Interviewer: The target is a response regulator from a Bacillota bacterium: MNSTCVVIAEDNFVLRRVVVDYLATFGINCIETETAAETWLALKTSPVDVLVLDLILSSDKLMFSTIERMQKDSGLRDIPIIVTSAYSSDALAVADKEGCLKACFFLQKPYDLSQLRYAIIRAVSSSRKPMAPCVG

The starting minibinder is: QPPGSREYLLRLLVRLVRAVLMGREDAQEIYREAKRVARRMRMGEEEFMRLLREAIREEQAPPDEARAILRAIRRLFRQ

This is the structural model for those sequences.
């Protein structure tokens, strides 16, 4: 476990580039994705420690199905998910009919880059144990 | 400040830095405007990055975040 591998699923190109370069200064390796399909492929083909998921990618509908699909996959369900969104966790809970966000960490936009880094650290630490509740 | 002035661009870059530090979604629209203004002024990479460093100082970005912003924006500007 020499370095953490994180998928950054974010279609805002300025935010994604800055996040990736910021995390690199702490030895965190990132895989950049912009769509649900790219994110799924990255998760299936790389040893990902954490997924940072913007809940709305490429003007698509809310990404609940990606989270639900991961939770049903025996190889992926233990990968912690940090959900980022401009919407509050309460607002998202209304739309989350399957309750998939309960098993995720949550970081509402706007957030500090240091908040994201600490969320990644916490997520990695908790993934060696039963899944932790999302932080909102 | 009138569009196309150095001061107008500096104000945009201060807003850009703030938006990035807070993870705000409007960061990419602010960047697009800043690049459009820089292109209109025929500003090269070196002068653009000098202004960005000035904006970073004004916003008092922490060192690690400042380095990440500088690296990221330089890459984007080269596109």
């Amino acid at each position: 476990m020499n370095s953490t591998c994180v998928v950054i699923a974010e279609d805002n190109f300025v935010l994604r580039r800055v996040v990736v370069d910021y995390l690199a200064t702490f030895g965190i390796n990132c895989i950049e994705t912009e769509t649900a399909a790219e994110t799924w492929l990255a998760l299936k083909t790389s040893p990902v420690d954490v997924l940072v998921l913007d809940l709305i990618l490429s003007s698509d509908k809310l990404m609940f199905s990606t989270i639900e699909r991961m939770q049903k996959d025996s190889g992926l369900r233990d990968i912690p998910i940090i959900v980022t969104s401009a919407y509050s966790s309460d607002a998202l809970a209304v739309a989350d009919k399957e309750g998939c966000l309960k098993a995720c960490f949550f970081l509402q936009k706007p957030y500090d880059l240091s908040q994201l880094r600490y969320a990644i650290i916490r997520a990695v630490s908790s993934s060696r144990k039963p899944m932790a509740p999302c932080v909102g | 400040q009138p569009p196309g002035s150095r001061e107008y661009l500096l104000r945009l870059l201060v807003r850009l830095v703030r938006a990035v530090l807070m993870g705000r979604e409007d960061a990419q629209e602010i960047y697009r405007e800043a690049k459009r203004v820089a292109r209109r002024m025929r500003m090269g990479e070196e002068e653009f990055m000098r202004l960005l460093r000035e904006a970073i100082r004004e916003e008092q970005a922490p060192p690690d975040e400042a380095r990440a912003i500088l690296r990221a924006i330089r890459r984007l500007f080269r596109q």

Designer: Every structure and outcome here is a computed prediction, plausible but unverified by measurement.

Interviewer: Binder Ile69, in helix 4, just grazes target Val18. I'm tempted to drop I69E. Would that mean missing a better predicted binder?

Designer: No, predicted binding declines sharply, and the model cannot place the binder reliably. A charge probably sits badly beside that hydrophobic valine.

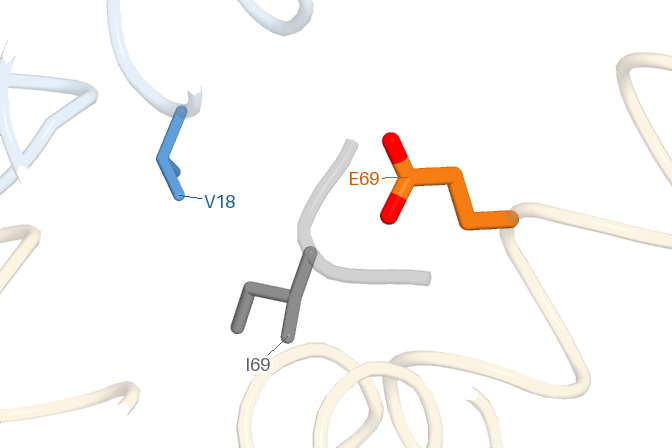
I69E near target Val18, overlaid on the earlier pose, with the old side chain gray, the new orange and target residues blue. Only one of the repeated predictions is pictured each time, with dashes for its possible hydrogen bonds; the text follows the consensus of the predictions, so the two can differ.

Interviewer: Binder Ala27 rests on target Val14 and Leu15, while Ile73 brushes Val14. Gain, loss or no change from A27G with I73V?

Designer: A large predicted loss, with no dependable pose. Both mutations remove carbon from a hydrophobic patch, and glycine may also loosen helix 2.

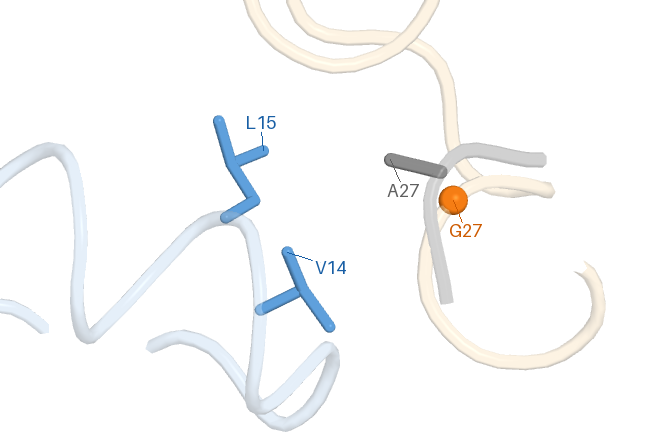
A27G beside target Val14 and Leu15.

Interviewer: Binder Glu25 pairs with target Lys109 and hydrogen-bonds to Asn12, near Asp54. Ile69 skims target Val18, Arg71 touches Asp21, and Arg75 salt-bridges Asp21 beside Arg17. Assume E25R, I69M, R71E and R75M are introduced. Is binding predicted to drop?

Designer: Yes, steeply, and the pose becomes uncertain. Two salt bridges lose their partners and like charges would face Lys109 and Asp21, though no single mutation can be blamed.

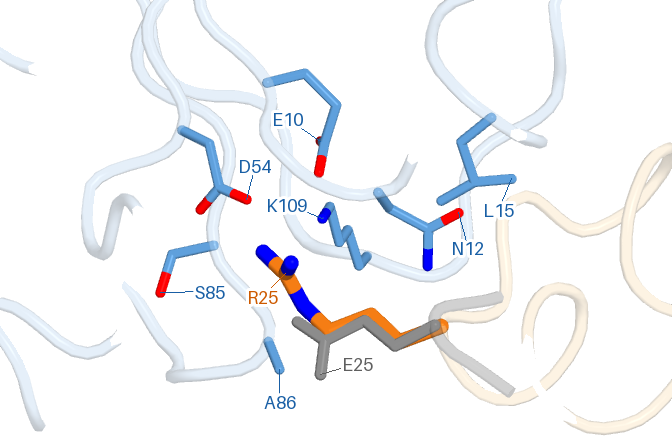
E25R overlaid on the earlier pose, near target Asn12, Asp54 and Lys109.

Interviewer: Binder Gln28 contacts target Asn12 and Phe13, hydrogen-bonding to the latter's backbone. Ala72 meets target Arg17, Val18 and Asp21. What would you expect Q28L with A72I to do to binding?

Designer: It is expected to weaken greatly; no convincing complex emerges. Leucine cannot make glutamine's hydrogen bond, and isoleucine may crowd the target helix.

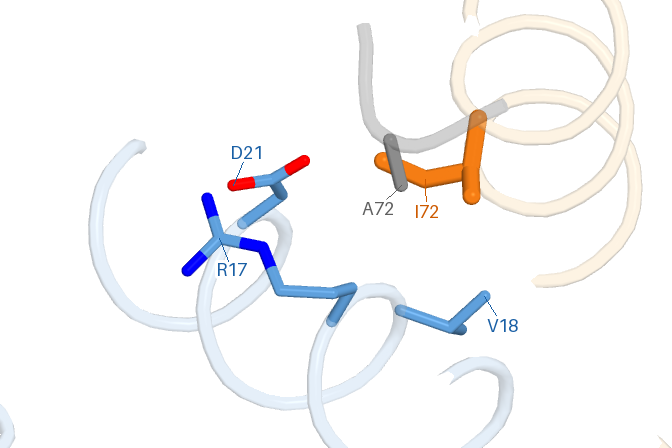
A72I beside target Arg17, Val18 and Asp21.

Interviewer: Binder Leu21 lightly touches target Tyr111, Asp112 and Leu113, and Leu76 lies against Phe13 and Val14. Is weaker binding predicted for L21K with L76M?

Designer: Yes, weaker binding is predicted. Lys21 makes a backbone hydrogen bond with target Leu113 and Met76 keeps both partners, while binder Arg32 leaves Phe13. Those contacts don't clearly explain the decline.

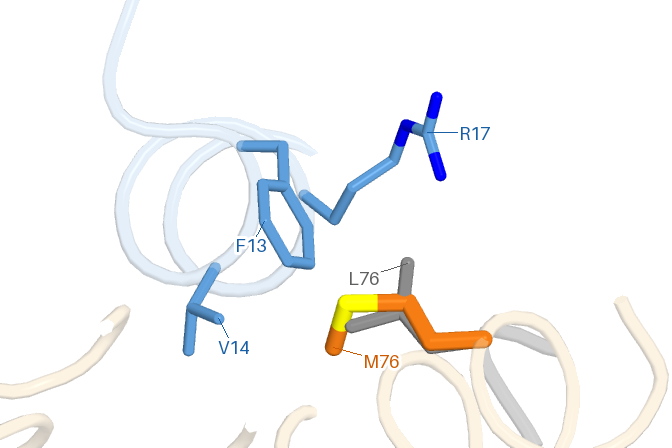
L76M beside target Phe13, Val14 and Arg17.

Interviewer: Binder Val20 and Ala72 both press on target Val18, with Ala72 also meeting Arg17 and Asp21. Predict the effect of V20F with A72T on complex formation.

Designer: It is predicted to be strongly disfavoured, without a settled pose. Both side chains grow where space is probably tight.

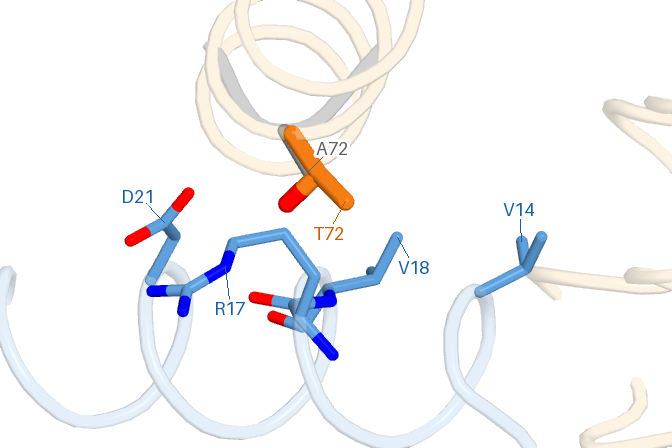
A72T overlaid on the earlier pose, near target Arg17, Val18 and Asp21.

Interviewer: Binder Met22 touches target Pro110 and shares a backbone hydrogen bond with Tyr111. Would skipping M22R mean missing a better predicted binder?

Designer: Yes, keep it; predicted binding improves, making this the baseline. The backbone bond survives, though the Pro110 contact fades. Arginine may suit the negative charge of nearby target Asp112.

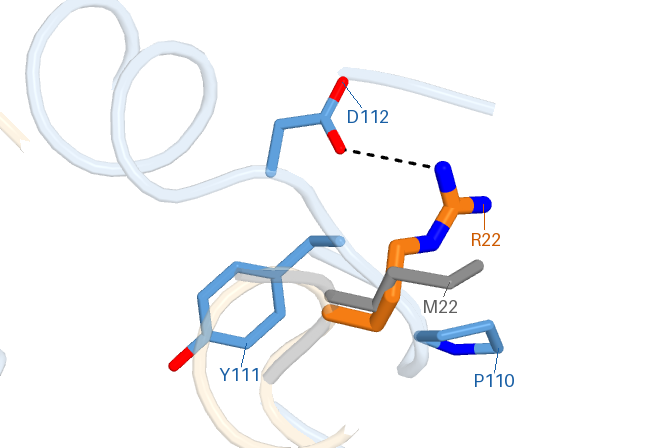
M22R beside target Pro110, Tyr111 and Asp112.

Interviewer: Binder Tyr31 covers target Phe13 and Val14, and Asp64 touches Phe26. Gain, loss or no change from Y31F with D64E?

Designer: A predicted gain, and both join the baseline. Phe31 keeps the same partners, while the longer Glu64 reaches target Tyr22 as well as Phe26. Either that reach or shedding a hydroxyl beside hydrophobic residues could help.

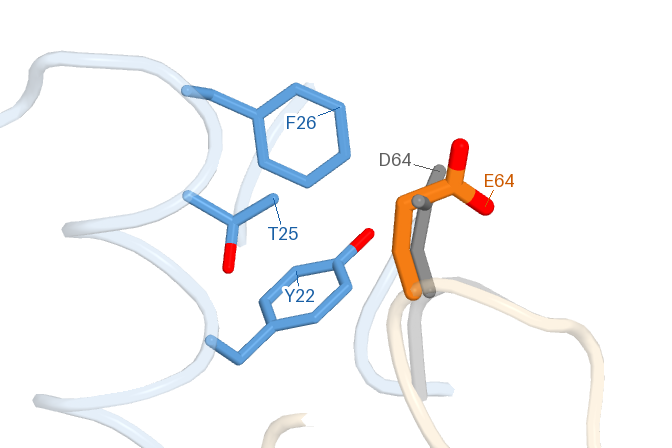
D64E beside target Tyr22, Thr25 and Phe26.

Interviewer: Binder Arg22 now salt-bridges target Asp112, and Glu25 pairs with Lys109. Arg71 and Ala72 both meet target Asp21. With R22Q, E25K, R71Q and A72R, is binding predicted to drop?

Designer: Yes, severely, with no trustworthy placement. Both salt bridges would go, lysine would face Lys109, and a bulky arginine would have to fit alanine's space. Any of these could contribute.

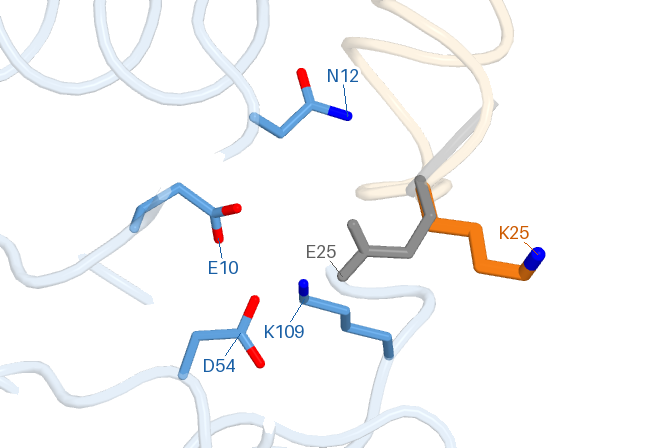
E25K overlaid on the earlier pose, near target Glu10, Asp54 and Lys109.

Interviewer: Binder Glu65 lies against target Tyr22 and Leu113. What do you expect E65L to do to binding?

Designer: Weaken it, according to the prediction. Leucine touches the same two residues, so the contacts offer no explanation. Hydrophobic neighbours don't guarantee that a hydrophobic replacement helps.

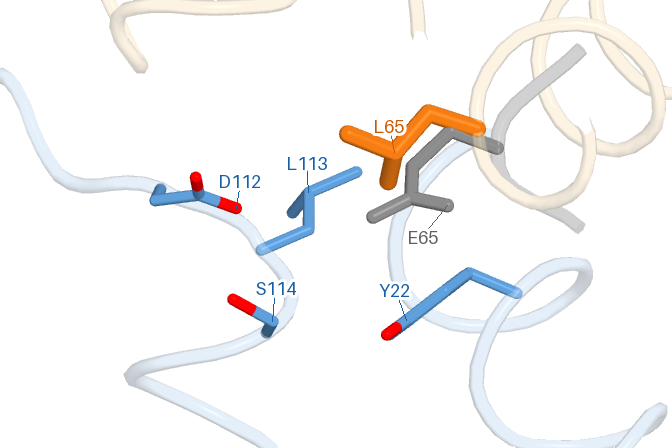
E65L beside target Tyr22 and Leu113.

Interviewer: Binder Arg24, in a loop, brushes target Asn12, Leu15 and Pro110. Phe31 sits on target Phe13 and Val14. Is the variant with R24F and F31I expected to bind less well than the baseline?

Designer: Yes, much weaker binding is predicted, and the pose is unresolved. A rigid ring may fit the loop poorly, or isoleucine may fail to replace the aromatic surface against Phe13.

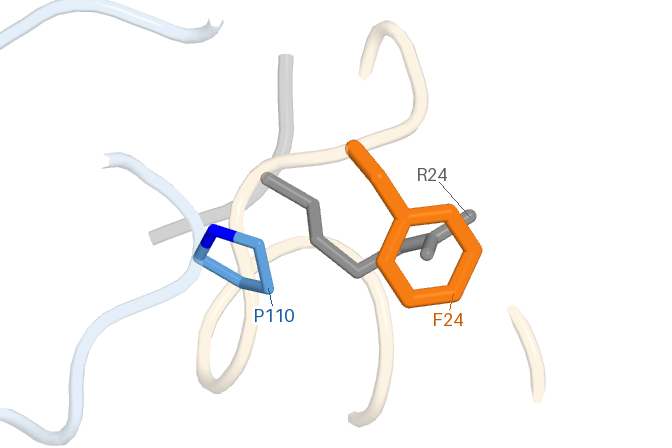
R24F beside target Pro110.

Interviewer: Binder Gln1 has no lasting target contact, and Arg24 only skims Asn12, Leu15 and Pro110. Predict the effect of Q1P with R24M on complex formation.

Designer: It is predicted to be favoured, and both enter the baseline. Met24 settles onto target Pro110 and Pro1 stays uninvolved, although binder Arg22 loses its Asp112 salt bridge. Flexible, nonpolar methionine plausibly suits the proline ring, but its effect isn't isolated.

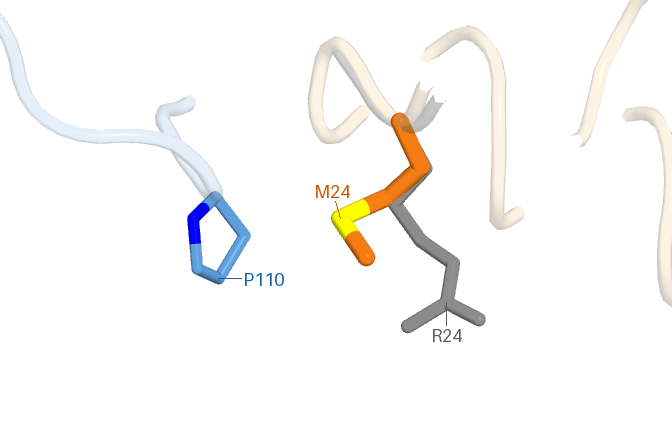
R24M beside target Pro110.

Interviewer: Binder Arg22 and Met24 now both touch target Pro110, and Arg22 bonds to Tyr111's backbone. Gln28 holds target Asn12 and Phe13, and Glu65 meets Tyr22 and Leu113. Would I miss a better predicted binder by dropping the variant with R22M, M24R, Q28E and E65T?

Designer: No, predicted binding falls a long way. Met22 loses the Tyr111 bond, and Arg24 leaves Pro110, merely grazing Asn12. Glu28 still touches Phe13 but lacks the hydrogen bond, and Thr65 keeps only Leu113. The interface seems to loosen in several places together.

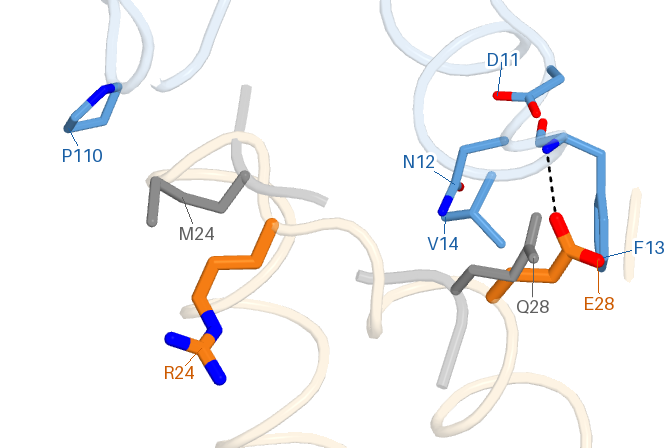
Q28E and M24R near target Asn12, Phe13 and Pro110.

Interviewer: Binder Ala72 sits against target Arg17, Val18 and Asp21, and Leu76 against Phe13, Val14 and Arg17. Gain, loss or no change from A72L with L76I?

Designer: A heavy predicted loss, with no reliable pose. Bulk at 72 is again a suspect, though isoleucine's different branching could also disturb the fit.

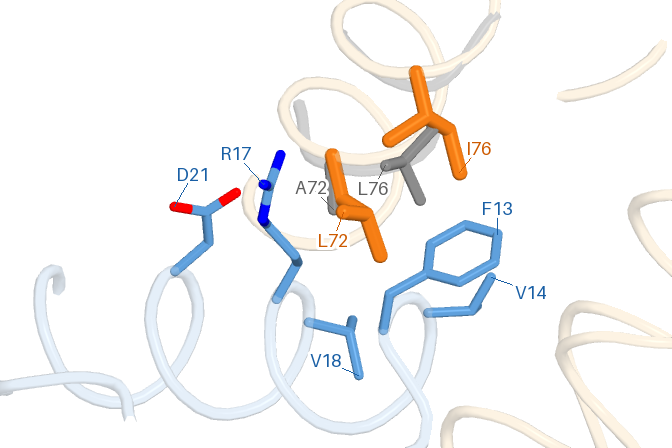
A72L and L76I near target Phe13, Val14, Arg17, Val18 and Asp21.

Interviewer: In this baseline, binder Glu25 has a hydrogen bond to target Asn12, involving the backbone. Assume E25T is introduced. Is binding predicted to drop?

Designer: Yes. Thr25 keeps that bond and touches target Lys109, but binder Ala27 loses Leu15. Short, neutral threonine may shift the local packing, and it cannot complement lysine's charge.

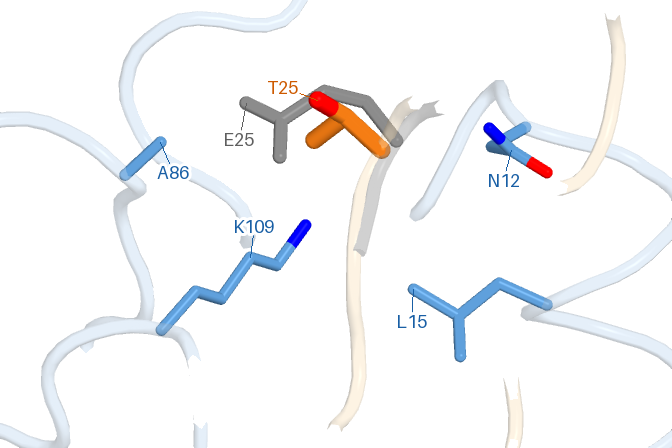
E25T near target Asn12, Leu15 and Lys109.

Interviewer: Binder Tyr8, Asp26 and Pro62 make no persistent target contact, while Ala72 meets Arg17, Val18 and Asp21. What would you expect from Y8E, D26E, P62T and A72S together?

Designer: Stronger binding is predicted, and all four carry into the baseline. Ser72 still fits against Arg17 and Val18 but loses the backbone hydrogen bond to Asp21, and the other three remain uninvolved. Binder Arg22 also leaves target Pro110, and Glu65 leaves Leu113. The contacts don't account for this gain.

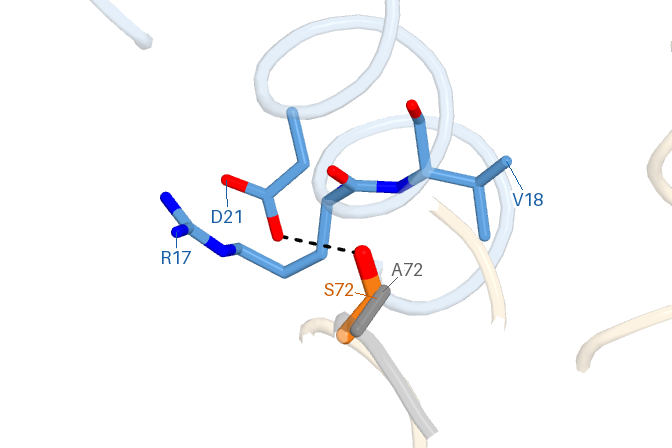
A72S beside target Arg17, Val18 and Asp21.

Interviewer: Binder Met24 rests on target Pro110, Phe31 on Phe13 and Val14, and Glu65 on Tyr22, while Arg32 grazes Phe13. Is weaker binding predicted for M24F, F31P, R32P and E65D together?

Designer: Yes, far weaker binding is predicted, with no credible pose. Consecutive prolines would probably break helix 2, although the other mutations may contribute.

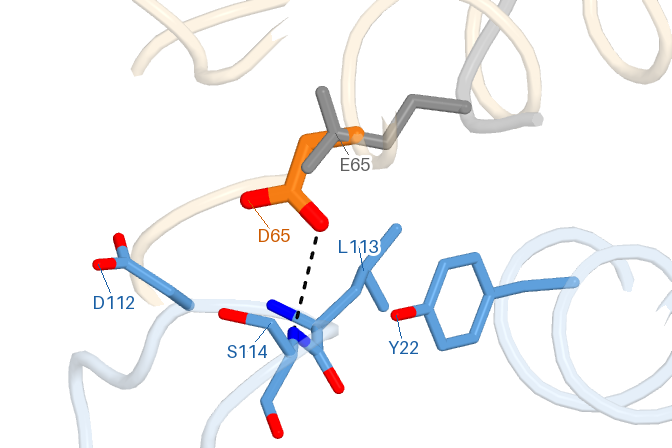
E65D near target Tyr22 and Leu113.

Interviewer: Binder Glu25 bonds to target Asn12 and here salt-bridges Lys109, close to Asp54. Leu76 contacts target Phe13, Val14 and Arg17. Predict the effect of E25Q with L76N on complex formation.

Designer: It is predicted to be heavily disfavoured. Gln25 hydrogen-bonds to Asn12 and Asp54 but gives up the salt bridge, and Asn76 retains only Phe13. The new bonds apparently cannot offset the lost charge pairing and hydrophobic packing.

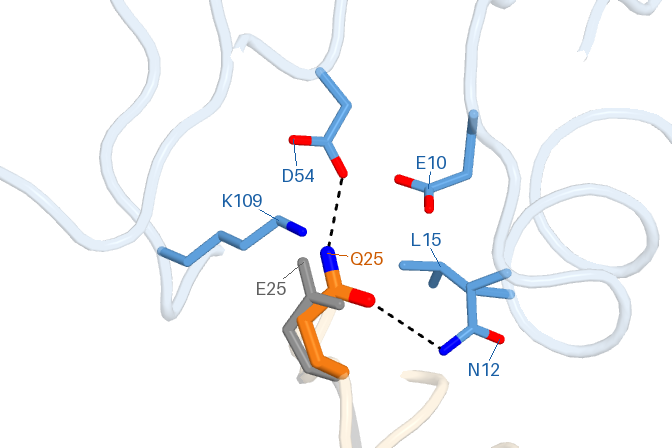
E25Q near target Asn12, Asp54 and Lys109.

Interviewer: Binder Val20 nestles against target Leu15 and Val18, and Glu65 against Tyr22. Would dropping V20I with E65L mean missing a better predicted binder?

Designer: No, predicted binding declines. Ile20 trades Leu15 for Val14, and Leu65 adds Leu113. Binder Arg22 and Arg32 regain target Pro110 and Phe13, but Leu21 loses a backbone bond to Leu113. E65L is unfavourable alone, so V20I may not be responsible.

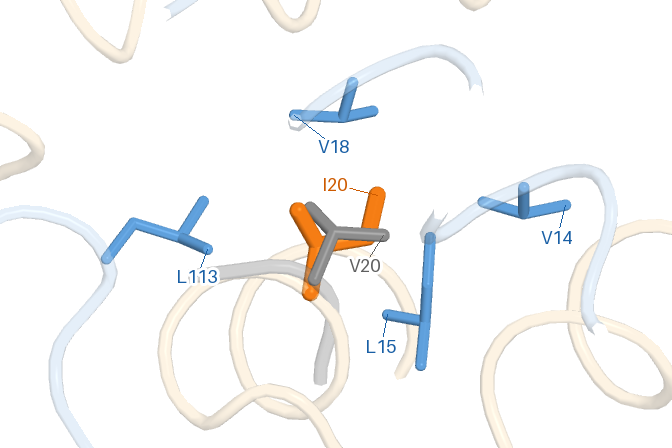
V20I near target Val14, Leu15 and Val18.

Interviewer: Which design comes out best overall?

Designer: The one carrying Q1P, Y8E, M22R, R24M, D26E, Y31F, P62T, D64E and A72S. It is predicted to bind far better than the start, with a confidently modelled interface: PPPGSREELLRLLVRLVRAVLRGMEEAQEIFREAKRVARRMRMGEEEFMRLLREAIREEQATPEEARAILRSIRRLFRQ

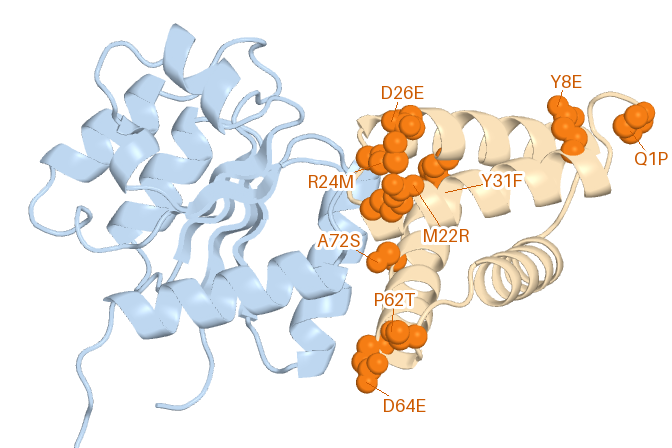
The final complex, with the target pale blue, the binder pale orange and mutated side chains as orange spheres.

Interviewer: What does this target want from a binder?

Designer: The predictions favour close hydrophobic cover of target Phe13, Val14, Leu15 and Val18, supplied by binder Val20, Ala27, Phe31 and Leu76. Along the target's Pro110 to Leu113 stretch, they favour backbone hydrogen bonds from binder positions 21 and 22, arginine at 22 and flexible methionine at 24.

They also favour binder Glu25 facing target Lys109, Gln28 bonding to Phe13's backbone, and glutamates at 64 and 65 against Tyr22. Binder position 72 appears to need something small, alanine or serine.

They argue against larger residues at 72, a negative charge at 69, a positive or neutral residue at 25, leucine at 65 and prolines within helix 2. The evidence is firmest for M22R, I69E, E25T and E65L, which each appear alone; the rest is inferred from combinations.